# Shaping a nanobody against a Chloroflexota Smr domain

The surface covered by the nanobody consists of β-strands and the loops around them, with hydrophobic side chains lying close to charged and small polar ones. It belongs to an Smr domain-containing protein from a Chloroflexota bacterium, and the sequence used here may represent a single domain of that protein.

Target sequence: MADLGTPGEPVLDLHGLRVAEAVRRTNGFLFGEQARGTISVRIVTGHGTGAVKEAIRELLRGHPAVASARPALRTDAAMLVLLKPPRAGRRP

Starting nanobody (VHH): QVQLQESGGGLVQAGGSLRLSCAASGNISSDNPMGWYRQAPGKEREFVAAIRGSDNTYYADSVKGRFTISRDNAKNTVYLQMNSLKPEDTAVYYCASGNLEYWGQGTQVTVSS

Backbone model:
């Protein structure tokens, strides 16, 4: 539990994916989690050549569902993302 | 497990200020998201502000510039400084954590005109 993420937080793992597929999956993940009312997620890009990491950083920078994003403290192979809510929830 | 306890609500005149606190118990790191939501009678609960880490913040448009969320990790406490309060800010304010898995009991804020 002592990693840099939130326990139980949704995680998208993009290891081994090509850039185009990583971008597609990230888009679906961000909008899907936003619609559920999720406020934070973690995206794991791996270290690889860095192509997926850079593509995802660029995607997150202007993404309509993303309030802010930053690399995890101890590794830049993961992004910690704060999502914009879709609307106020109906539950306490 | 995380338990959240709000405090600092009350009655205040329009234009006034209040500071809400949310004390958390249990294992909370600065990477855990914390947020404030509010619900007025007969309305859906709405997002107010969120923080992840020390400076990763986001505000609803209706409160931007007037409210500030902050965090003291040493005390496991999140704050909502509410300035320039308006009657439409009247609501029960809830603290939430863990992608809304944990909620406090709520604290009433009433802004008189």
């Amino acid at each position: 539990m002592a990693d840099l993420g939130t326990p139980g937080e949704p995680v998208l793992d993009l290891h081994g994916l090509r850039v185009a597929e990583a971008v597609r999956r990230t888009n679906g993940f961000l909008f899907g989690e936003q619609a559920r009312g999720t406020i934070s997620v973690r995206i794991v890009t791996g270290h690889g050549t860095g192509a997926v990491k850079e593509a995802i950083r660029e995607l997150l920078r202007g993404h309509p569902a993303v309030a802010s994003a930053r690399p995890a403290l101890r590794t830049d192979a993961a992004m910690l993302v704060l999502l914009k809510p879709p609307r106020a929830g109906r539950r306490p | 497990q995380v338990q959240l306890q709000e405090s600092g609500g009350g009655l205040v005149q329009a234009g006034g200020s209040l500071r809400l606190s949310c004390a958390a118990s249990g294992n909370i790191s600065s990477d855990n998201p914390m947020g404030w939501y509010r619900q007025a009678p007969g309305k859906e609960r709405e997002f107010v502000a969120a923080i992840r880490g020390s400076d990763n913040t986001y505000y609803a448009d209706s409160v931007k510039g007037r409210f500030t969320i902050s965090r003291d990790n040493a005390k496991n406490t999140v704050y909502l400084q509410m300035n320039s309060l308006k009657p439409e800010d009247t609501a029960v304010y809830y603290c939430a954590s863990g992608n809304l898995e944990y909620w406090g009991q709520g604290t009433q804020v009433t802004v008189s005109s």

Binding has not been measured, and every structure and effect described here comes from a model that predicts structures. Residues are numbered sequentially along each chain, not by an antibody scheme, and belong to the nanobody unless assigned to the target. Each trial mutates the best design so far and is judged against it. At the outset, the model cannot place the nanobody on the target with confidence.

## CDR2 and the target's strands

Trial 1 introduces N56M+G98S, in CDR2 and CDR3 respectively, where neither original residue has contacts that can be assigned. The variant is predicted to bind far better and becomes the best design so far. M56 lies against target S68, A69, R70, L80, V81 and L82, whereas S98 makes no consistent contact. A flexible, nonpolar methionine plausibly suits this partly hydrophobic patch better than an amide does, although the trial does not separate the two mutations.

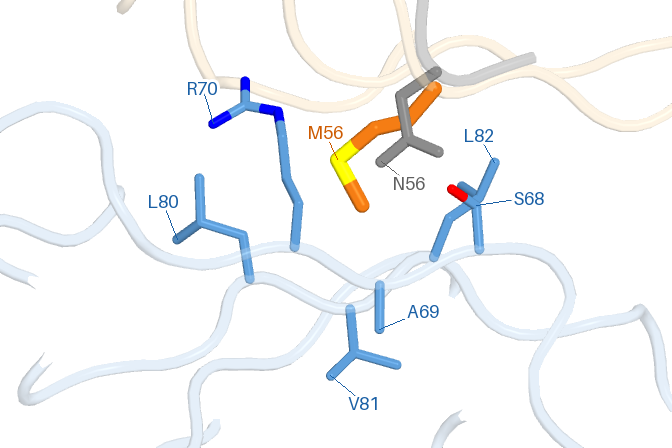
N56M beside target S68, A69, R70 and L80 to L82, with the old side chain in gray, the new one in orange and target residues in blue. In every panel, a dashed line is a polar contact in that particular model; the discussion ignores those that don't recur across predictions.

Trial 2 tests R52L+Y58R. R52 forms a salt bridge with target E9, touches S40 and L80, and hydrogen-bonds to the V41 and V81 backbone, while sitting near the target's similarly charged R42. Y58 rests on target A67, K84 and P85. The pair is predicted to be very harmful and is discarded. No reliable pose remains to explain why, but an arginine at 58 may be repelled by target K84.

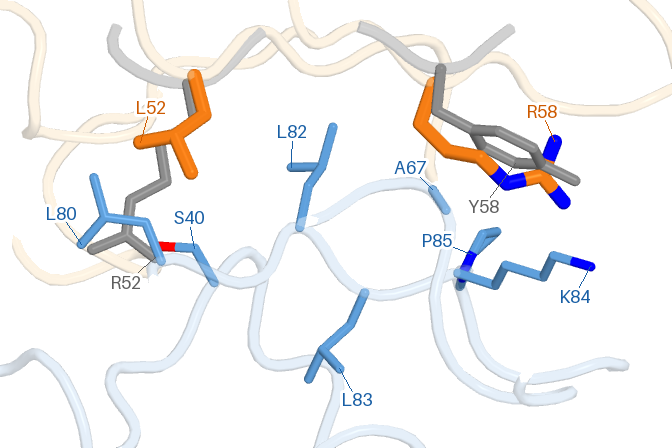
R52L+Y58R with target S40, A67, L80 and L82 to P85.

In trial 3, M56T+Y58N replaces the methionine on the target's strands and the tyrosine against target A67, K84 and P85. By the model, this nanobody is much less likely to bind, so M56 and Y58 stay. Its placement is uncertain, perhaps because two short polar side chains cannot cover the surface that the larger ones bury.

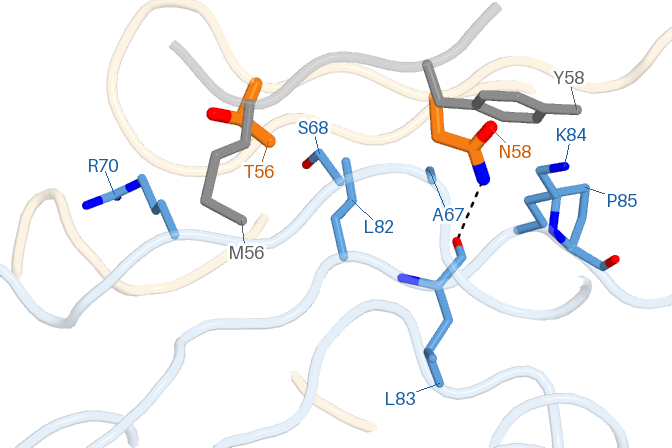
M56T+Y58N with target A67, S68, R70 and L82 to P85.

## The target's N-terminal loop and neighbouring strands

Trial 4 makes T57M+E101Y. T57 only grazes target L82, and E101, in CDR3, has no persistent partner. The mutations are predicted to be helpful, and both are carried forward. M57 remains marginal, but Y101 lies along target G5, T6 and P7 and hydrogen-bonds to the G5 backbone. Y102 gains packing and a hydrogen bond with target T6, while N32 loses its packing there. These changes suggest that an aromatic ring fits the loop better than a carboxylate, without excluding a contribution from M57.

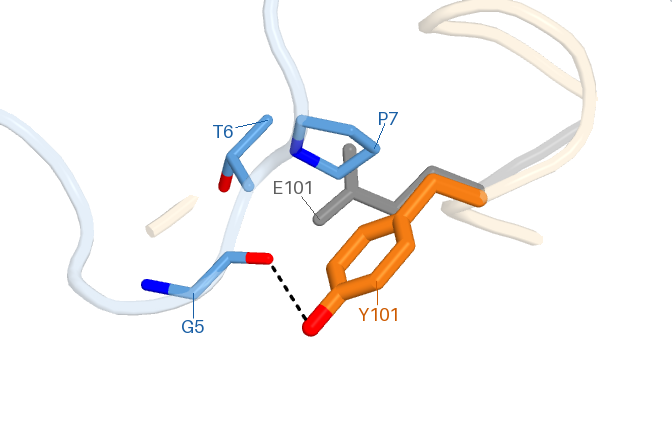
E101Y with target G5, T6 and P7.

Trial 5, D55P+Y101M, alters that same tyrosine together with an aspartate that forms a salt bridge with target R70. The result is predicted to bind worse and is set aside. P55 has no lasting contact, M101 merely brushes target G8, and Y102 loses its hold on target T6. Either the missing charge pair or the looser contact with the loop could account for the decline.

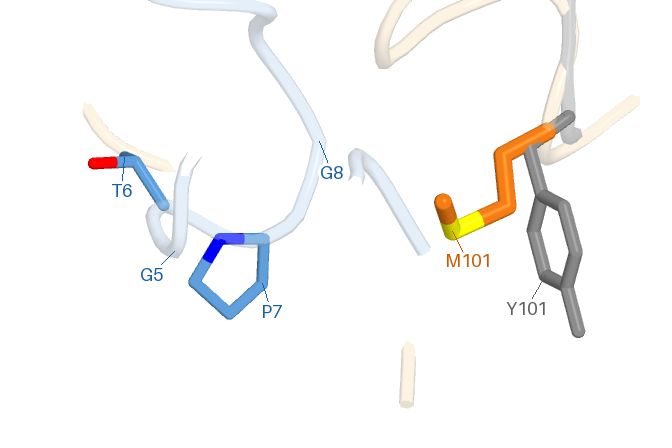
Y101M with target G5 to G8.

Trial 6 combines R52Y+N99G. R52 pairs with target E9 and reaches the strand backbone, while N99 touches target T38 and I39 and hydrogen-bonds to the backbone of I39 and S40. Predicted binding is far worse, and neither mutation is kept. The model finds no convincing arrangement, so the cause is open: a rigid ring may fit poorly at 52, and glycine cannot supply an amide side chain's hydrogen bonds.

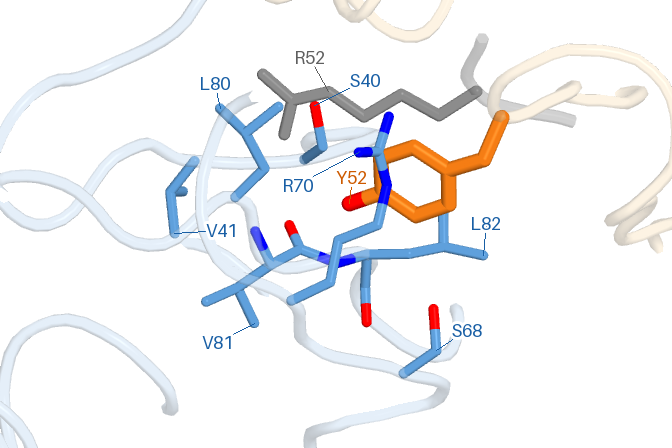
R52Y with target S40, V41, S68, R70 and L80 to L82.

In trial 7, P33V+S98P removes a CDR1 proline that sits on target I39 and S40, and introduces one in CDR3 where serine lightly touches target T6. The exchange is predicted to be harmful and is dropped. V33 keeps the same partners and P98 has none, but N99 no longer packs against target I39, and Y101 releases target G5. Because proline restricts the backbone, a change in loop shape may explain these indirect losses.

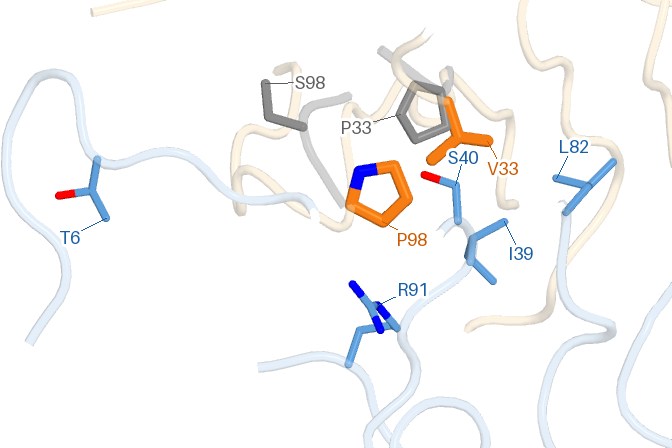
P33V+S98P with target T6, I39, S40, L82 and R91.

Trial 8, M56N+Y101E, restores the starting residues at positions that contact the target's strands and N-terminal loop, respectively. The model rates this variant much less likely to bind, and it is not retained. It has no dependable pose even though S98 is present. Since the design from trial 1 adopts a defined pose with E101, losing M56 is the more probable cause.

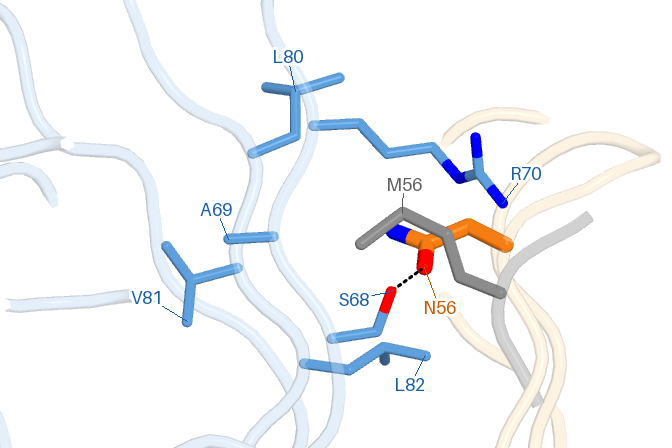
M56N with target S68 to R70 and L80 to L82.

Trial 9 applies Y58D+Y101R to two tyrosines, the first on target A67, K84 and P85 and the second on target G5 to P7. This combination is predicted to bind far worse, and both tyrosines remain. The nanobody shifts, leaving D58 against target L82, R101 without a stable partner and Y102 detached from target T6. Each ring normally meets a target proline, a favourable pairing that these charged replacements probably fail to reproduce.

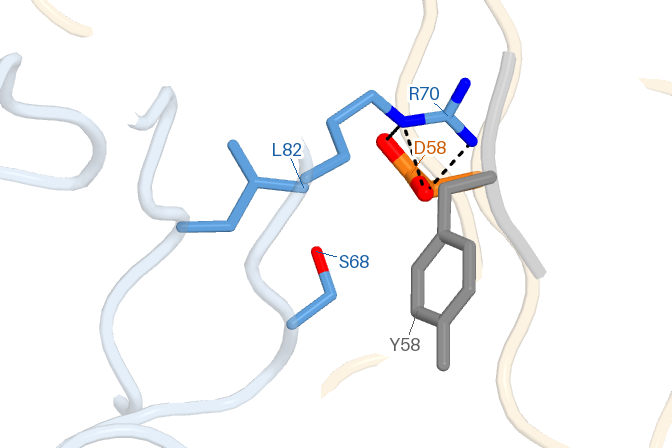
Y58D with target S68, R70 and L82, showing the previous binder superposed on the new pose.

## CDR3 and the loops around target I39 and T6

Trial 10 examines N99T+L100R. N99 bonds to the target backbone at I39 and S40, and L100 leans on target I39. The mutations are predicted to be strongly harmful and are rejected. In the altered pose, T99 meets target G8 and R100 makes no regular contact. R52 loses its bond to target V81, as does Y101 to target G5. Threonine may lack asparagine's hydrogen-bonding geometry, and a charged arginine seems a poor partner for isoleucine.

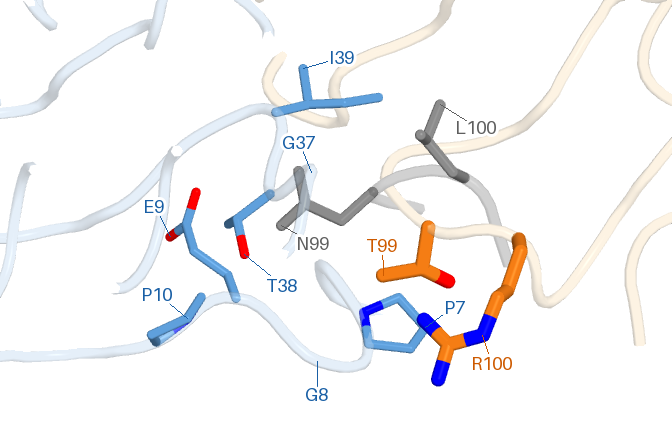
N99T+L100R with target P7 to P10 and G37 to I39.

Trial 11, Y101G+Y102F, changes the adjacent tyrosines that hydrogen-bond to target G5 and T6. Binding becomes much less likely by the model, so the best design so far stands. G101 and F102 only skim target D3 and T6, respectively. N99 gains a hydrogen bond to target S40, but the packing of N99 and L100 around target I39 disappears. The ring at 101, the hydroxyl at 102, or both may therefore help to position the rest of CDR3.

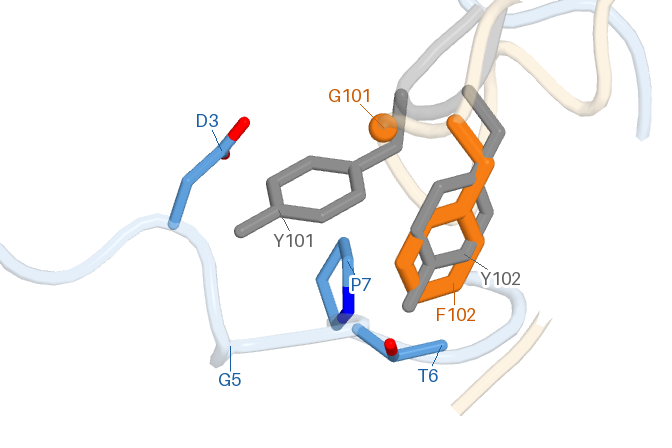
Y101G+Y102F with target D3, G5, T6 and P7.

Trial 12 makes N99G+L100G at the two positions that cover target T38 and I39. The variant is predicted to bind worse and is not adopted. The pose moves, with G99 scarcely reaching target I39 and G100 making no steady contact. P33 loses target I39 and Y101 loses target G5, while D31 gains a salt bridge to target R70 and packing on L80. Those gains apparently do not offset the missing side chains and what is probably a more flexible loop.

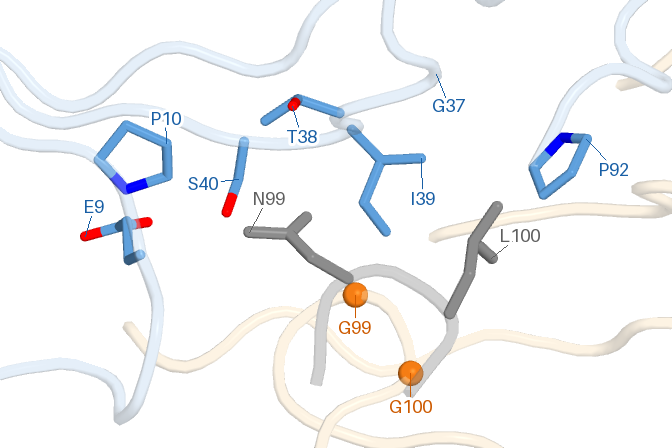
N99G+L100G with target E9, P10 and G37 to S40.

## CDR1 and the surface around target S40

Trial 13 introduces D31Q+Y58S+N99M. D31 forms a salt bridge with target R42, Y58 covers target A67, K84 and P85, and N99 engages target T38 to S40. Together the mutations are predicted to be harmful, and none is kept. Q31 hydrogen-bonds to target D3 and T6, S58 touches target L82 and bonds to the L83 backbone, and M99 meets target E9. N32 and P33 gain target T6, but Y101 leaves target G5. The new contacts seem to be worth less than those they replace, though no single mutation can be blamed.

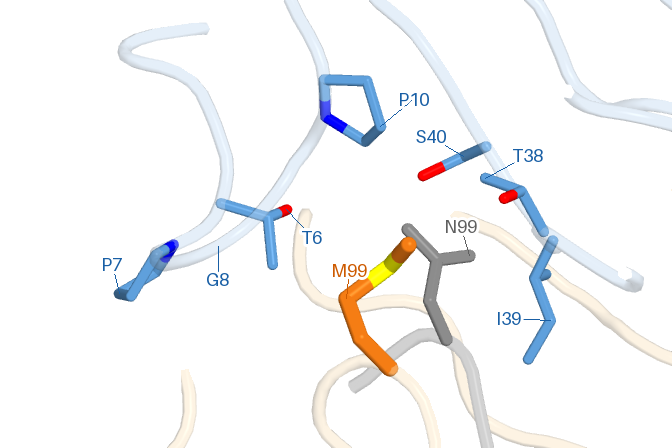
N99M with target T6 to G8, P10 and T38 to S40.

Trial 14 pairs G35N+R52L. G35 has no consistent contact, while R52 holds target E9 and the V41 and V81 backbone, close to target R42. This design is predicted to bind better and becomes the best design so far. N35 reaches target I39, and L52 settles against target S40, L80 and L82. D31 gains target L80, although M56 gives up target L80 and V81, and N99 loses target T38.

Leucine plausibly matches the two target leucines and avoids repulsion from target R42, but N35 may also contribute. The salt bridge to target E9 is evidently dispensable here. The poor prediction in trial 2, which also contains R52L, may thus reflect Y58R or the absence of N35.

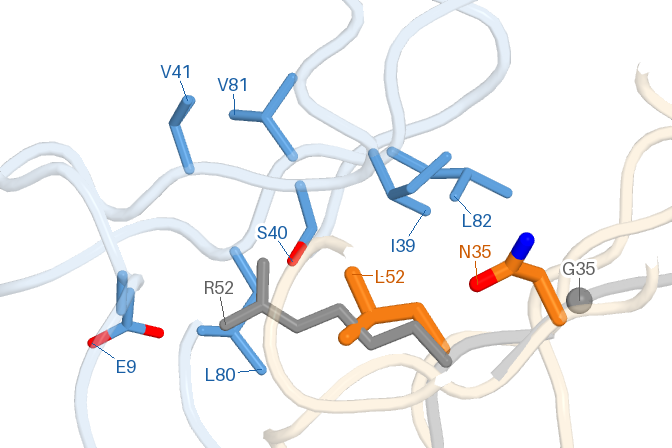
G35N+R52L with target E9, I39 to V41 and L80 to L82.

In trial 15, S30N+P33S changes a serine with no regular partner and the proline on target I39 and S40. The model makes this variant far less likely to bind, and it is discarded. The nanobody is displaced, with N30 just reaching target R70 and L73, and S33 hydrogen-bonding to target S40. As in trial 7, losing the proline may disturb CDR1, although both trials include a second mutation.

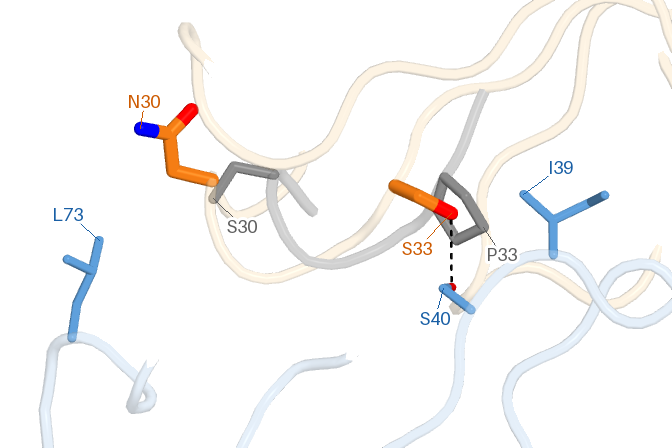
S30N+P33S with target I39, S40 and L73.

Trial 16 tests N32L+M34F+L100F. N32 grazes target T6, M34 has no sustained contact, and L100 rests on target I39. The set is predicted to be helpful and is retained. L32 packs against target T6 and E9, F100 stays on target I39, and F34 remains outside the interface. L52, N99 and Y101 add contacts with target V81, T38 and G8, respectively. More nonpolar surface at 32 and 100 may tighten the fit, but the contacts do not reveal any role for F34.

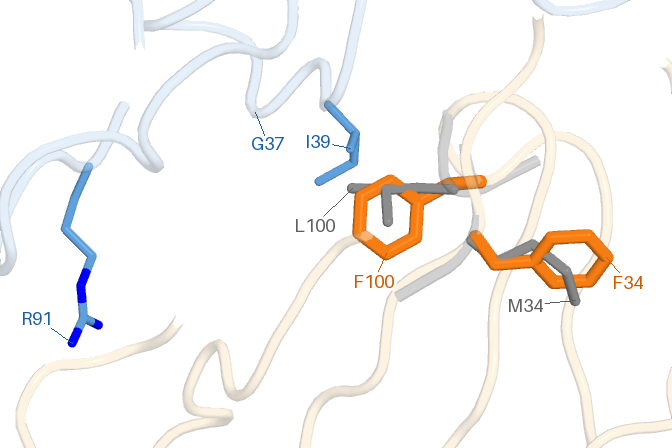
M34F+L100F with target G37, I39 and R91.

## The interface as a whole

The best design overall comes from trial 16 and carries N32L+M34F+G35N+R52L+N56M+T57M+G98S+L100F+E101Y. It is predicted to bind far better than the starting nanobody, and its interface is modelled with confidence.

Final nanobody: QVQLQESGGGLVQAGGSLRLSCAASGNISSDLPFNWYRQAPGKEREFVAAILGSDMMYYADSVKGRFTISRDNAKNTVYLQMNSLKPEDTAVYYCASSNFYYWGQGTQVTVSS

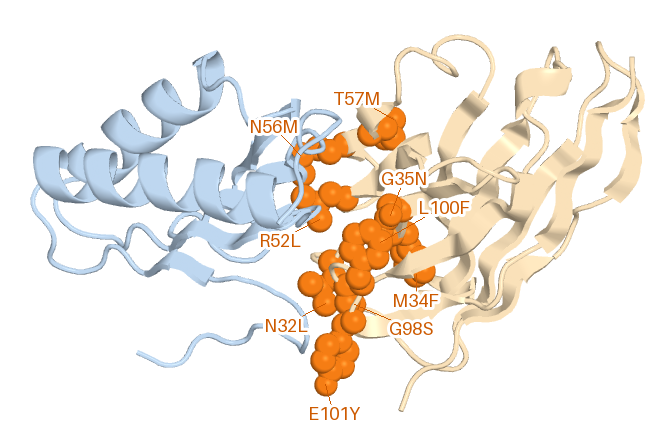
The final complex, with the target in pale blue, the nanobody in pale orange and side chains that differ from the start as orange spheres.

On the target's strands, the predictions favour nonpolar and aromatic side chains from CDR2: leucine at 52 against target L80 to L82, methionine at 56 across target S68 to R70, and tyrosine at 58 on target A67, K84 and P85. Acidic residues complement the target's arginines, with D31, D55 and framework E44 pairing with target R42, R70 and R91, respectively. Framework F47 also covers target P85, although neither framework position is tested.

Around target I39, the model prefers proline at 33, asparagine at 35, a large hydrophobic residue at 100, and asparagine at 99 for hydrogen bonds to the target backbone. Along the target's N-terminal loop, it prefers leucine at 32 and tyrosine at 101, with Y102 retained alongside.

The predictions argue against short polar residues at 56, small or charged replacements for the tyrosines at 58 and 101, glycine or arginine at 100, and removal of P33 or N99. Because every trial changes several residues at once, these preferences are best supported in the combinations examined.